Biochemist: The site on LptC mixes greasy side chains with polar groups and stretches of strand backbone. How does a small protein cover such a surface while making up for the hydrogen bonds to water that it displaces?

The target is: MKNTGKFFGGRFLLGTIMLSSITGCELQDQIRLLMPQPKIEITMEVRSTKPGHYTLSGYTNLPDQTHLTVQAVRSLQVNAASGVLNNQPIRSVLSQRQVQVKHGQWQTEMNLHQALPNGRSIEAWQSNAVQATMVPSDQVQFVATTEPQNRAIELQPNATVKTQFASDGRVFLRVEHSIALAPPTVRSKTVTR

The starting 63-residue minibinder is: QRKLIFRIIFEAGGGLSIPFEIEAESEEEAEKIAKQIFSLLRSAAFEDSDDDSDKFRVELRRR

Folding the sequences together gives this model.
């Protein structure tokens, strides 16, 4: 826990001791040294509610009102690429939401599809030109990222949450969850021409 | 050798908009990649409506 004043649900047994010694700066330093440094946790659970519709949720010990950007992403690979496109990762952002942590939790809902008039659903990248030139991954990756407003951060040793560094030294936190999901089948309305 | 994430939006005539994300080291590199993707997509479209109104824009995305 990088900042005890920022974690309102982080009252520990030691917090009671801290109330009794509000005037002691050295005591506060000793209490801080005695408390285990809370490790940042962000979890992600993905649940399908119906085809193309997902509820994403998780628990976190980040402060309430922390903003998360949540995306659903499908990677695309250019067929027979050369030049700068060789092995260039291209990602289709199927959905993006902004959410806030509330009571140690976060939740959002995503629709990965656009409905066609004939009742079929597609993903936004599924134009004829893209489908002719790019191969989609068979997975969708759900990604939640945040820039914590506080300084030093320690992460859980498991690899659920990872750090990314910006050029200015800011730290972004990232959690990912992938599912196997084929893109919707789009009957090629191959142009008769 | 840092990679940044850029959002590339291809806007075809008639209001069609197709968003992608790519990685590049600079805005100049991202523009070059976007131009090549755009060229690929235009040559794969069998028809073009209006053509000269097709365009793209590149935005730096930070997370």
């Amino acid at each position: 826990m990088k900042n005890t004043g920022k974690f309102f649900g982080g009252r520990f047994l030691l917090g009671t001791i801290m109330l009794s010694s509000i005037t002691g700066c050295e005591l506060q330093d000793q209490i801080r040294l005695l408390m285990p440094q809370p490790k940042i946790e962000i979890t992600m659970e993905v649940r399908s509610t119906k085809p193309g519709h997902y509820t994403l949720s998780g628990y976190t010990n980040l402060p309430d009102q922390t903003h998360l950007t949540v995306q659903a992403v499908r990677s695309l690979q250019v067929n027979a690429a050369s030049g700068v496109l060789n092995n260039q990762p291209i990602r289709s952002v199927l959905s993006q939401r902004q959410v806030q942590v509330k009571h140690g939790q976060w939740q959002t809902e995503m629709n990965l599809h656009q409905a066609l008039p004939n009742g079929r659903s597609i993903e936004a990248w599924q134009s004829n030109a893209v489908q002719a030139t790019m191969v989609p991954s068979d997975q969708v990756q759900f990604v939640a990222t945040t820039e914590p407003q506080n300084r030093a951060i320690e992460l859980q040793p498991n690899a659920t949450v990872k750090t990314q560094f910006a050029s200015d030294g800011r730290v972004f936190l990232r959690v990912e969850h992938s599912i196997a999901l084929a893109p919707p089948t789009v009957r090629s309305k191959t142009v008769t021409r | 050798q840092r990679k940044l994430i850029f959002r590339i939006i291809f806007e075809a005539g008639g209001g069609l908009s197709i968003p992608f994300e790519i990685e590049a080291e600079s805005e100049e590199e991202a523009e070059k990649i976007a131009k090549q993707i755009f060229s690929l997509l235009r040559s794969a479209a069998f028809e073009d409506s209006d053509d000269d109104s097709d365009k793209f824009r590149v935005e730096l995305r930070r997370r």

Structural biologist: We can follow that through edits to the binder, comparing each round with the current lead, the best design so far. Every structure here is computed, and so is every effect on binding; nothing is measured.

Biochemist: Is the Ile5→Lys + Ile22→Lys + Ala45→Arg variant a tighter or a looser binder than the start?

Structural biologist: Far looser, by prediction. Originally Ile22 rests against target Ile90, Ala45 grazes target Ala129, and Ile5 has no stable contact. The variant cannot be placed reliably. Putting a charge against Ile90 is a plausible cause, but all three edits add one. The start remains the current lead.

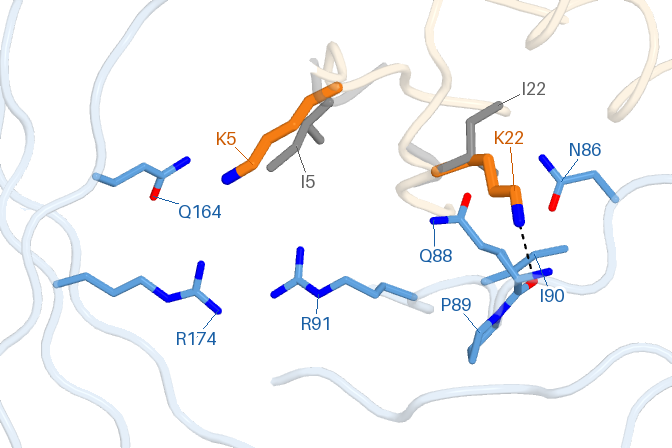
Ile22→Lys and Ile5→Lys, with old side chains in gray, new ones in orange, and target residues including Ile90 and Gln164 in blue. These views use one predicted model apiece and draw its polar contacts as dashes; the text counts only contacts that most of the models share.

Biochemist: Would Phe20→Ser + Ile33→Glu be expected to raise or lower binding?

Structural biologist: Lower it sharply, the prediction says. Phe20 lies against target Leu76 and Ile90, and Ile33 against target Gln88. With both made polar, no convincing complex emerges, probably because too much hydrophobic surface is gone.

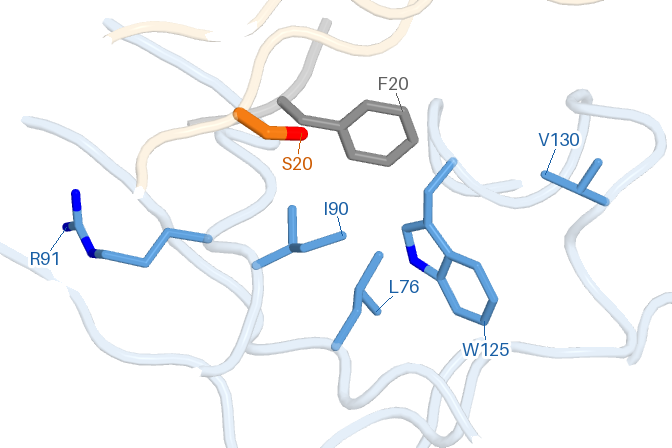
Phe20→Ser with target Leu76, Ile90 and Val130.

Biochemist: What's the binding outcome of Phe20→Tyr + Leu40→Ser?

Structural biologist: A large predicted reduction, again without a dependable pose. Tyrosine brings a hydroxyl into greasy surroundings, while serine removes the side chain that meets target Val78 and Thr133. Either could be responsible.

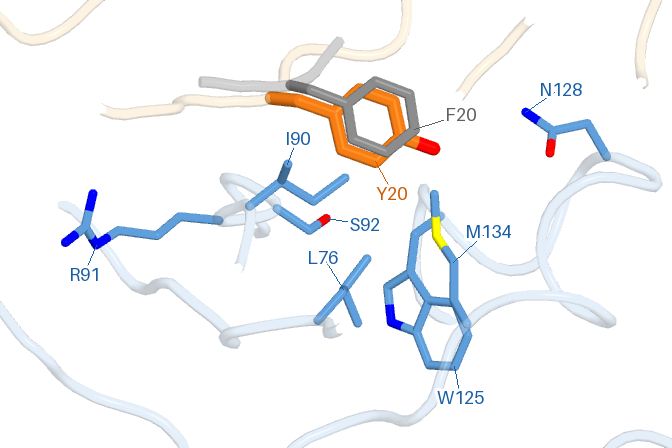
Phe20→Tyr with target Leu76, Ile90 and Met134.

Biochemist: Does Arg2→Pro + Ala44→Arg bind more tightly or more loosely?

Structural biologist: Neither; modelled affinity is about the same, so the start stays. Position 2 gives up a faint touch on target Ala166 and Ser167. Arg44 keeps alanine's contact with target Ala129 and reaches Ala132 and Thr133, but binder Leu40 loses target Val78. Gains and losses may cancel.

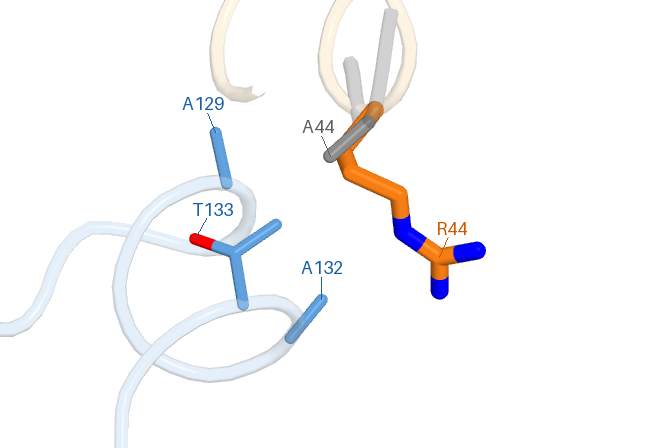
Ala44→Arg with target Ala129, Ala132 and Thr133.

Biochemist: Should Leu4→Lys + Asp48→Gln raise or lower binding?

Structural biologist: Raise it, according to the prediction, and this becomes the current lead. Leu4 has no steady partner, whereas Lys4 lies against target Ala166 and Ser167 and hydrogen-bonds to the Ser167 backbone. Binder Pro19 also gains a backbone hydrogen bond with target Val93. Position 48 makes no lasting contact either way, which points toward lysine without isolating it.

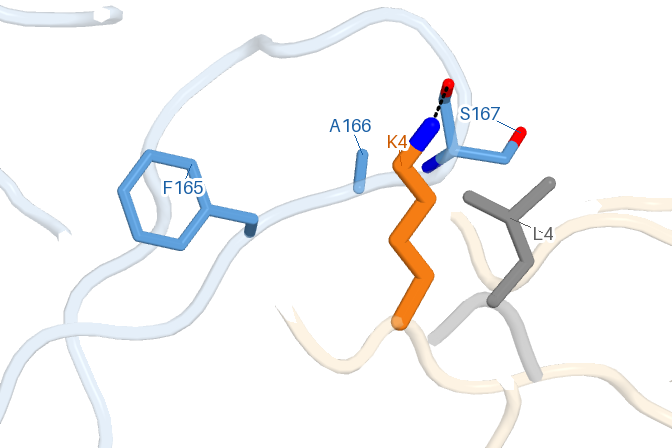
Leu4→Lys with target Phe165, Ala166 and Ser167.

Biochemist: What comes of Pro19→Val + Glu21→Tyr?

Structural biologist: A reduction in predicted binding. Val19 loses that backbone bond and only skims the target strand. Tyr21 keeps glutamate's backbone bond with target Arg91 and its packing on Val93, but drops the hydrogen bond to Gln71. Binder Phe20 and Leu41 gain packing while Ile33 and Arg63 lose some. Extra hydrophobic contact apparently fails to cover the losses.

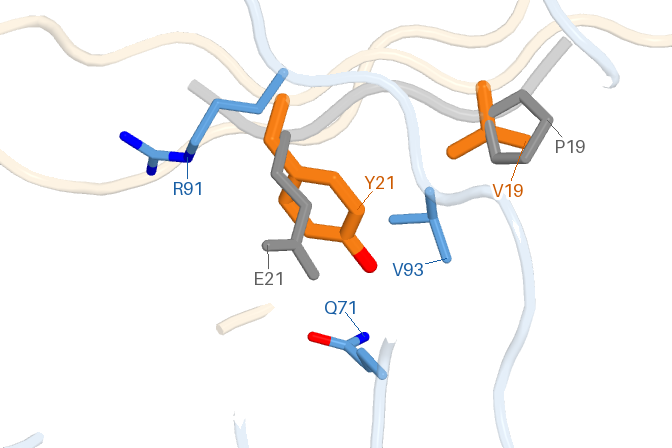
Glu21→Tyr and Pro19→Val with target Gln71, Arg91 and Val93.

Biochemist: Is Gln36→Ala + Ile37→Leu + Arg61→Leu tighter or looser than the current lead?

Structural biologist: Neither; computed affinity roughly matches, and the edits are not kept. Ala36 holds target Leu85 but releases Val84, and Leu37 meets target Leu85 and Ile90 as isoleucine does. Leu61 loses arginine's hydrogen bond to target Gln71. Binder Pro19's backbone bond and Arg63's contact with target Phe172 also go. The contacts don't explain why this costs so little.

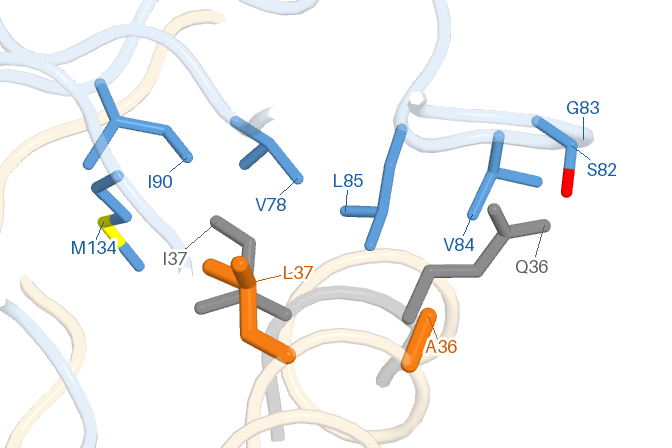
Ile37→Leu and Gln36→Ala with target Val84, Leu85 and Ile90.

Biochemist: Would you expect Lys4→Glu + Phe20→Trp + Leu40→Val to raise or lower binding?

Structural biologist: It is expected to lower it. Glu4 still hydrogen-bonds to target Ser167 but leaves Ala166. Trp20 adds target Ser92, Val130 and Met134 to phenylalanine's contacts, while the shorter Val40 loses target Val78. The binder shifts, and its helix sheds contacts with target Val84, Leu85 and Gln88. The larger ring may push it out of place, though the other edits could contribute.

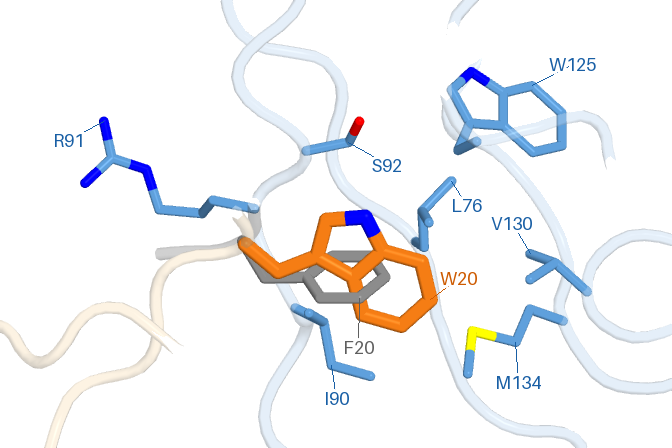
Phe20→Trp with target Leu76, Ile90, Ser92, Val130 and Met134.

Biochemist: What's the outcome of Pro19→Leu + Gln36→Ala + Arg62→Pro?

Structural biologist: A predicted improvement, and all three edits carry forward. Leu19 keeps the backbone bond with target Val93 and adds packing against it, a natural hydrophobic match. Ala36 again keeps only target Leu85. Pro62 gives up a salt bridge with target Asp168, but also removes a positive charge near target Arg170. Binder Gln48 now meets target Asn128, and binder Arg63 trades packing on target Phe172 for a hydrogen bond to Thr145. No single edit can claim the gain.

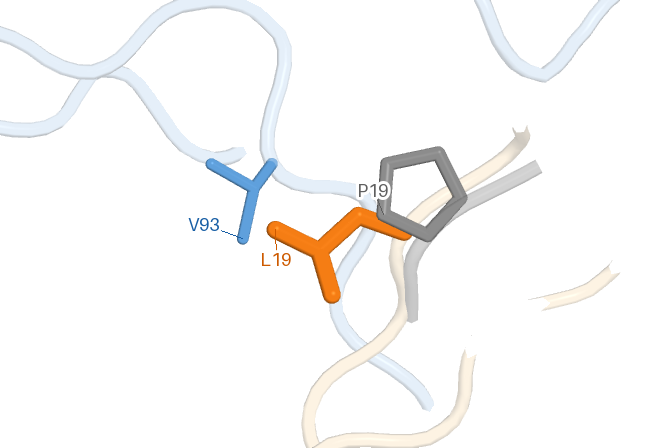
Pro19→Leu with target Val93.

Biochemist: Does Arg2→Pro + Lys32→Arg make it tighter or looser?

Structural biologist: Tighter, as modelled, so this is now the current lead. Position 2 lies against target Phe165 before and after, and position 32 still just brushes target Val84. Binder Arg63 regains target Phe172, but the edited residues' own contacts offer no explanation.

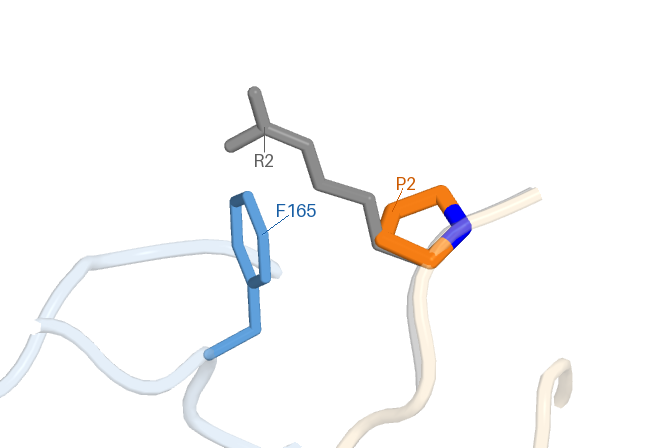
Arg2→Pro with target Phe165.

Biochemist: Is Lys3→Phe + Glu21→Lys likely to raise or lower binding?

Structural biologist: Lower it greatly, in the prediction, which finds no trustworthy placement. Lys3 hardly touches target Phe165, but Glu21 hydrogen-bonds to target Gln71 and pairs with the backbone of Arg91. Reversing the charge near that arginine is the likelier cause.

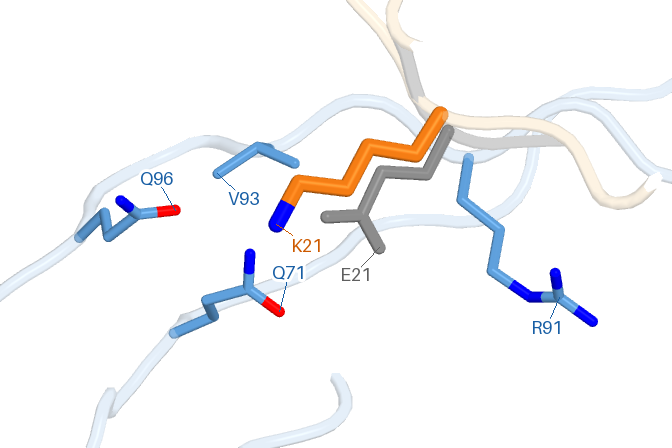
Glu21→Lys, laid onto the earlier design's pose, with target Gln71, Arg91 and Val93.

Biochemist: What does Gly14→Asn + Leu41→Ile do to binding?

Structural biologist: No meaningful shift is predicted, and the current lead stands. Position 14 has no steady contact in either form. Ile41 keeps target Val130 and exchanges Ala129 for Met134, while binder Gln48 gains a hydrogen bond to the target's Ala129 backbone. This patch seems to accept either aliphatic shape.

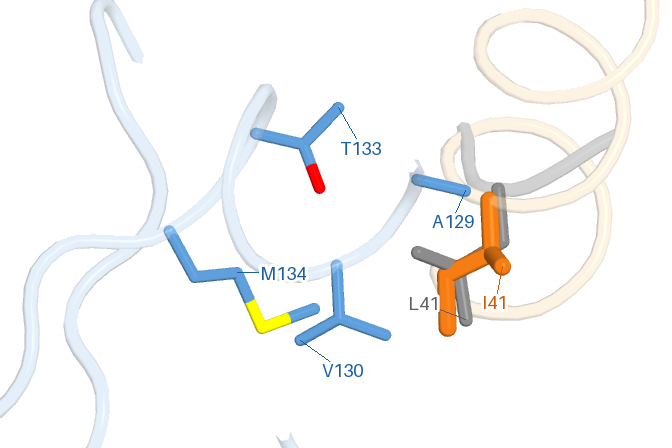
Leu41→Ile with target Ala129, Val130 and Met134.

Biochemist: Is the Ile8→Val + Ala44→Glu variant tighter or looser?

Structural biologist: Looser, as computed. Neither residue at position 8 engages the target. Glu44 extends from target Ala129 to Ala132 and Thr133, just as arginine does, and binder Ile22 loses target Ile90. The negative charge may suit this spot poorly, or valine may disturb the binder's own packing.

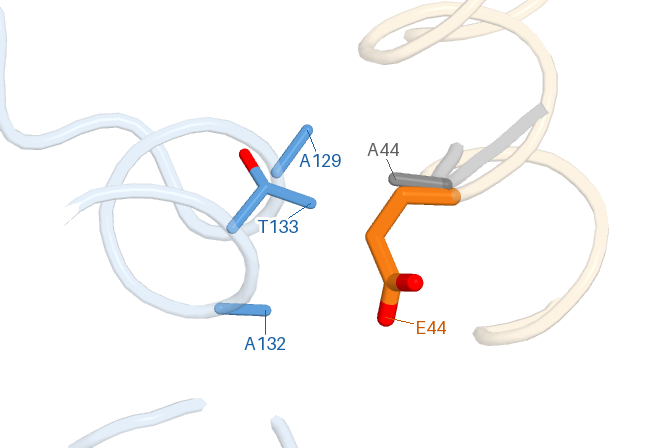
Ala44→Glu with target Ala129, Ala132 and Thr133.

Biochemist: Would Glu21→Gln + Ile37→Leu raise or lower binding?

Structural biologist: Lower it, by prediction. Gln21 preserves glutamate's contacts, and Leu37 still meets target Ile90. The losses lie elsewhere: binder Lys4 and Ile22 leave target Phe165 and Ile90 respectively, and binder Gln48 loses a hydrogen bond to the backbone of target Asn128. Glutamate's charge may matter near target Arg91, although leucine's different branching could also unsettle the fit.

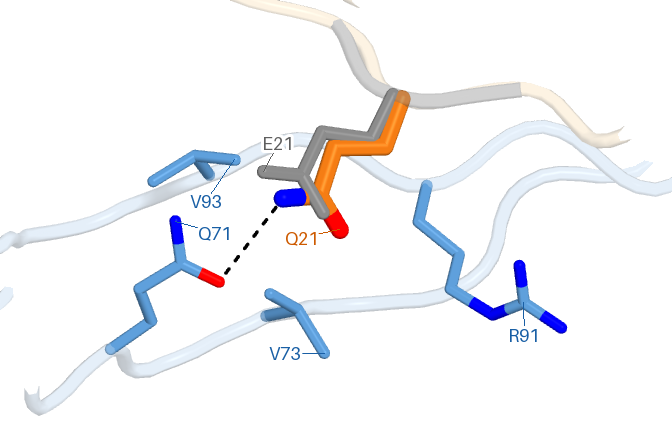
Glu21→Gln with target Gln71, Arg91 and Val93.

Biochemist: What's the binding outcome of Phe6→Trp + Glu21→Gln + Arg63→Gly?

Structural biologist: A computed reduction. Trp6 keeps the contact with target Ser167, and Gln21 keeps its partners. Arg63, however, hydrogen-bonds to target Gln71, Thr145 and Ser167 and lies against Phe172, whereas glycine merely grazes target Ala166 and Ser167. Binder Ile5, Ile22 and Gln48 lose contacts too. Removing the arginine plausibly hurts, but Gln21 appears in another weakened variant as well.

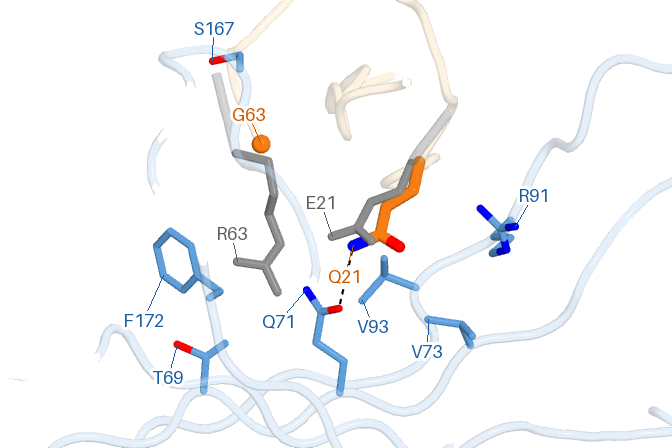
Glu21→Gln and Arg63→Gly with target Gln71, Arg91, Ser167 and Phe172.

Biochemist: Does Phe6→Met + Ile37→Leu give a tighter or a looser binder?

Structural biologist: A far looser one is predicted. Leu37 keeps target Ile90 and adds Leu85, but Met6 loses phenylalanine's contact with target Ser167. Binder Ile5 loses its backbone bonds with target Phe165 and Ser167, and binder Lys4 comes off Phe165. Since Leu37 also occurs in a neutral round, I suspect the ring at position 6 supports this strand pairing.

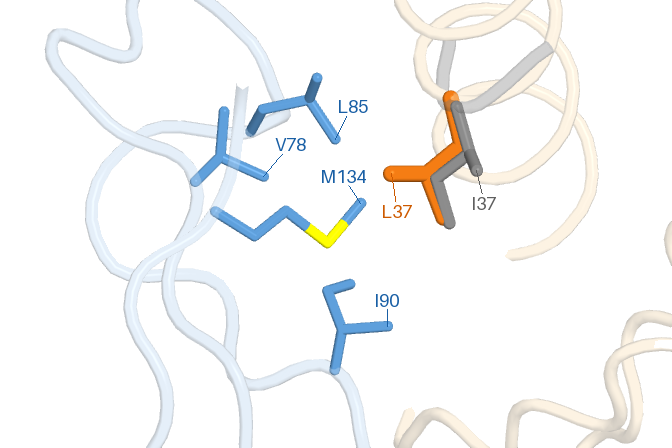
Ile37→Leu with target Val78, Leu85, Ile90 and Met134.

Biochemist: Which design comes out best overall?

Structural biologist: The lead from round ten, predicted to bind far better than the start. It carries Arg2→Pro + Leu4→Lys + Pro19→Leu + Lys32→Arg + Gln36→Ala + Asp48→Gln + Arg62→Pro, and its interface is modelled with confidence.

Its sequence is: QPKKIFRIIFEAGGGLSILFEIEAESEEEAERIAKAIFSLLRSAAFEQSDDDSDKFRVELRPR

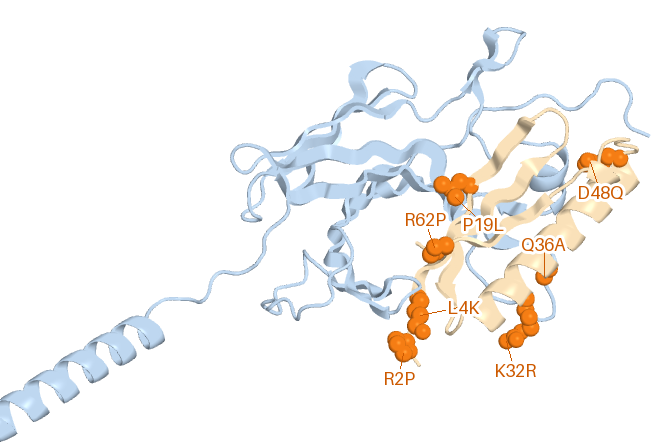
The whole final complex, with the target pale blue, the binder pale orange, and side chains that differ from the start as orange spheres.

Biochemist: So what does this target want from a binder?

Structural biologist: The predictions favor backbone pairing along two target strands. Binder Ile5 pairs with target Phe165 and Ser167, flanked by lysine at 4 and an aromatic ring at 6. Binder Leu19 and Glu21 pair with target Val93 and Arg91.

They also favor hydrophobic cover: binder Phe20, Ile22 and Ile37 around target Ile90, binder Ile33 on target Val84 and Gln88, binder Leu40 on target Val78 and Thr133, and leucine or isoleucine at 41 on target Val130. Polar partners complete the fit, with binder Glu21 and Arg63 bonding to target Gln71, binder Glu23 forming a salt bridge with target Arg91, and binder Gln48 reaching target Asn128.

They disfavor polar or charged replacements in the hydrophobic patch, a bigger ring at 20, and loss of the acid at 21, the ring at 6 or the arginine at 63. Longer side chains at 44 add contact without evident benefit. Because every round combines edits, each of these single-position preferences remains an inference.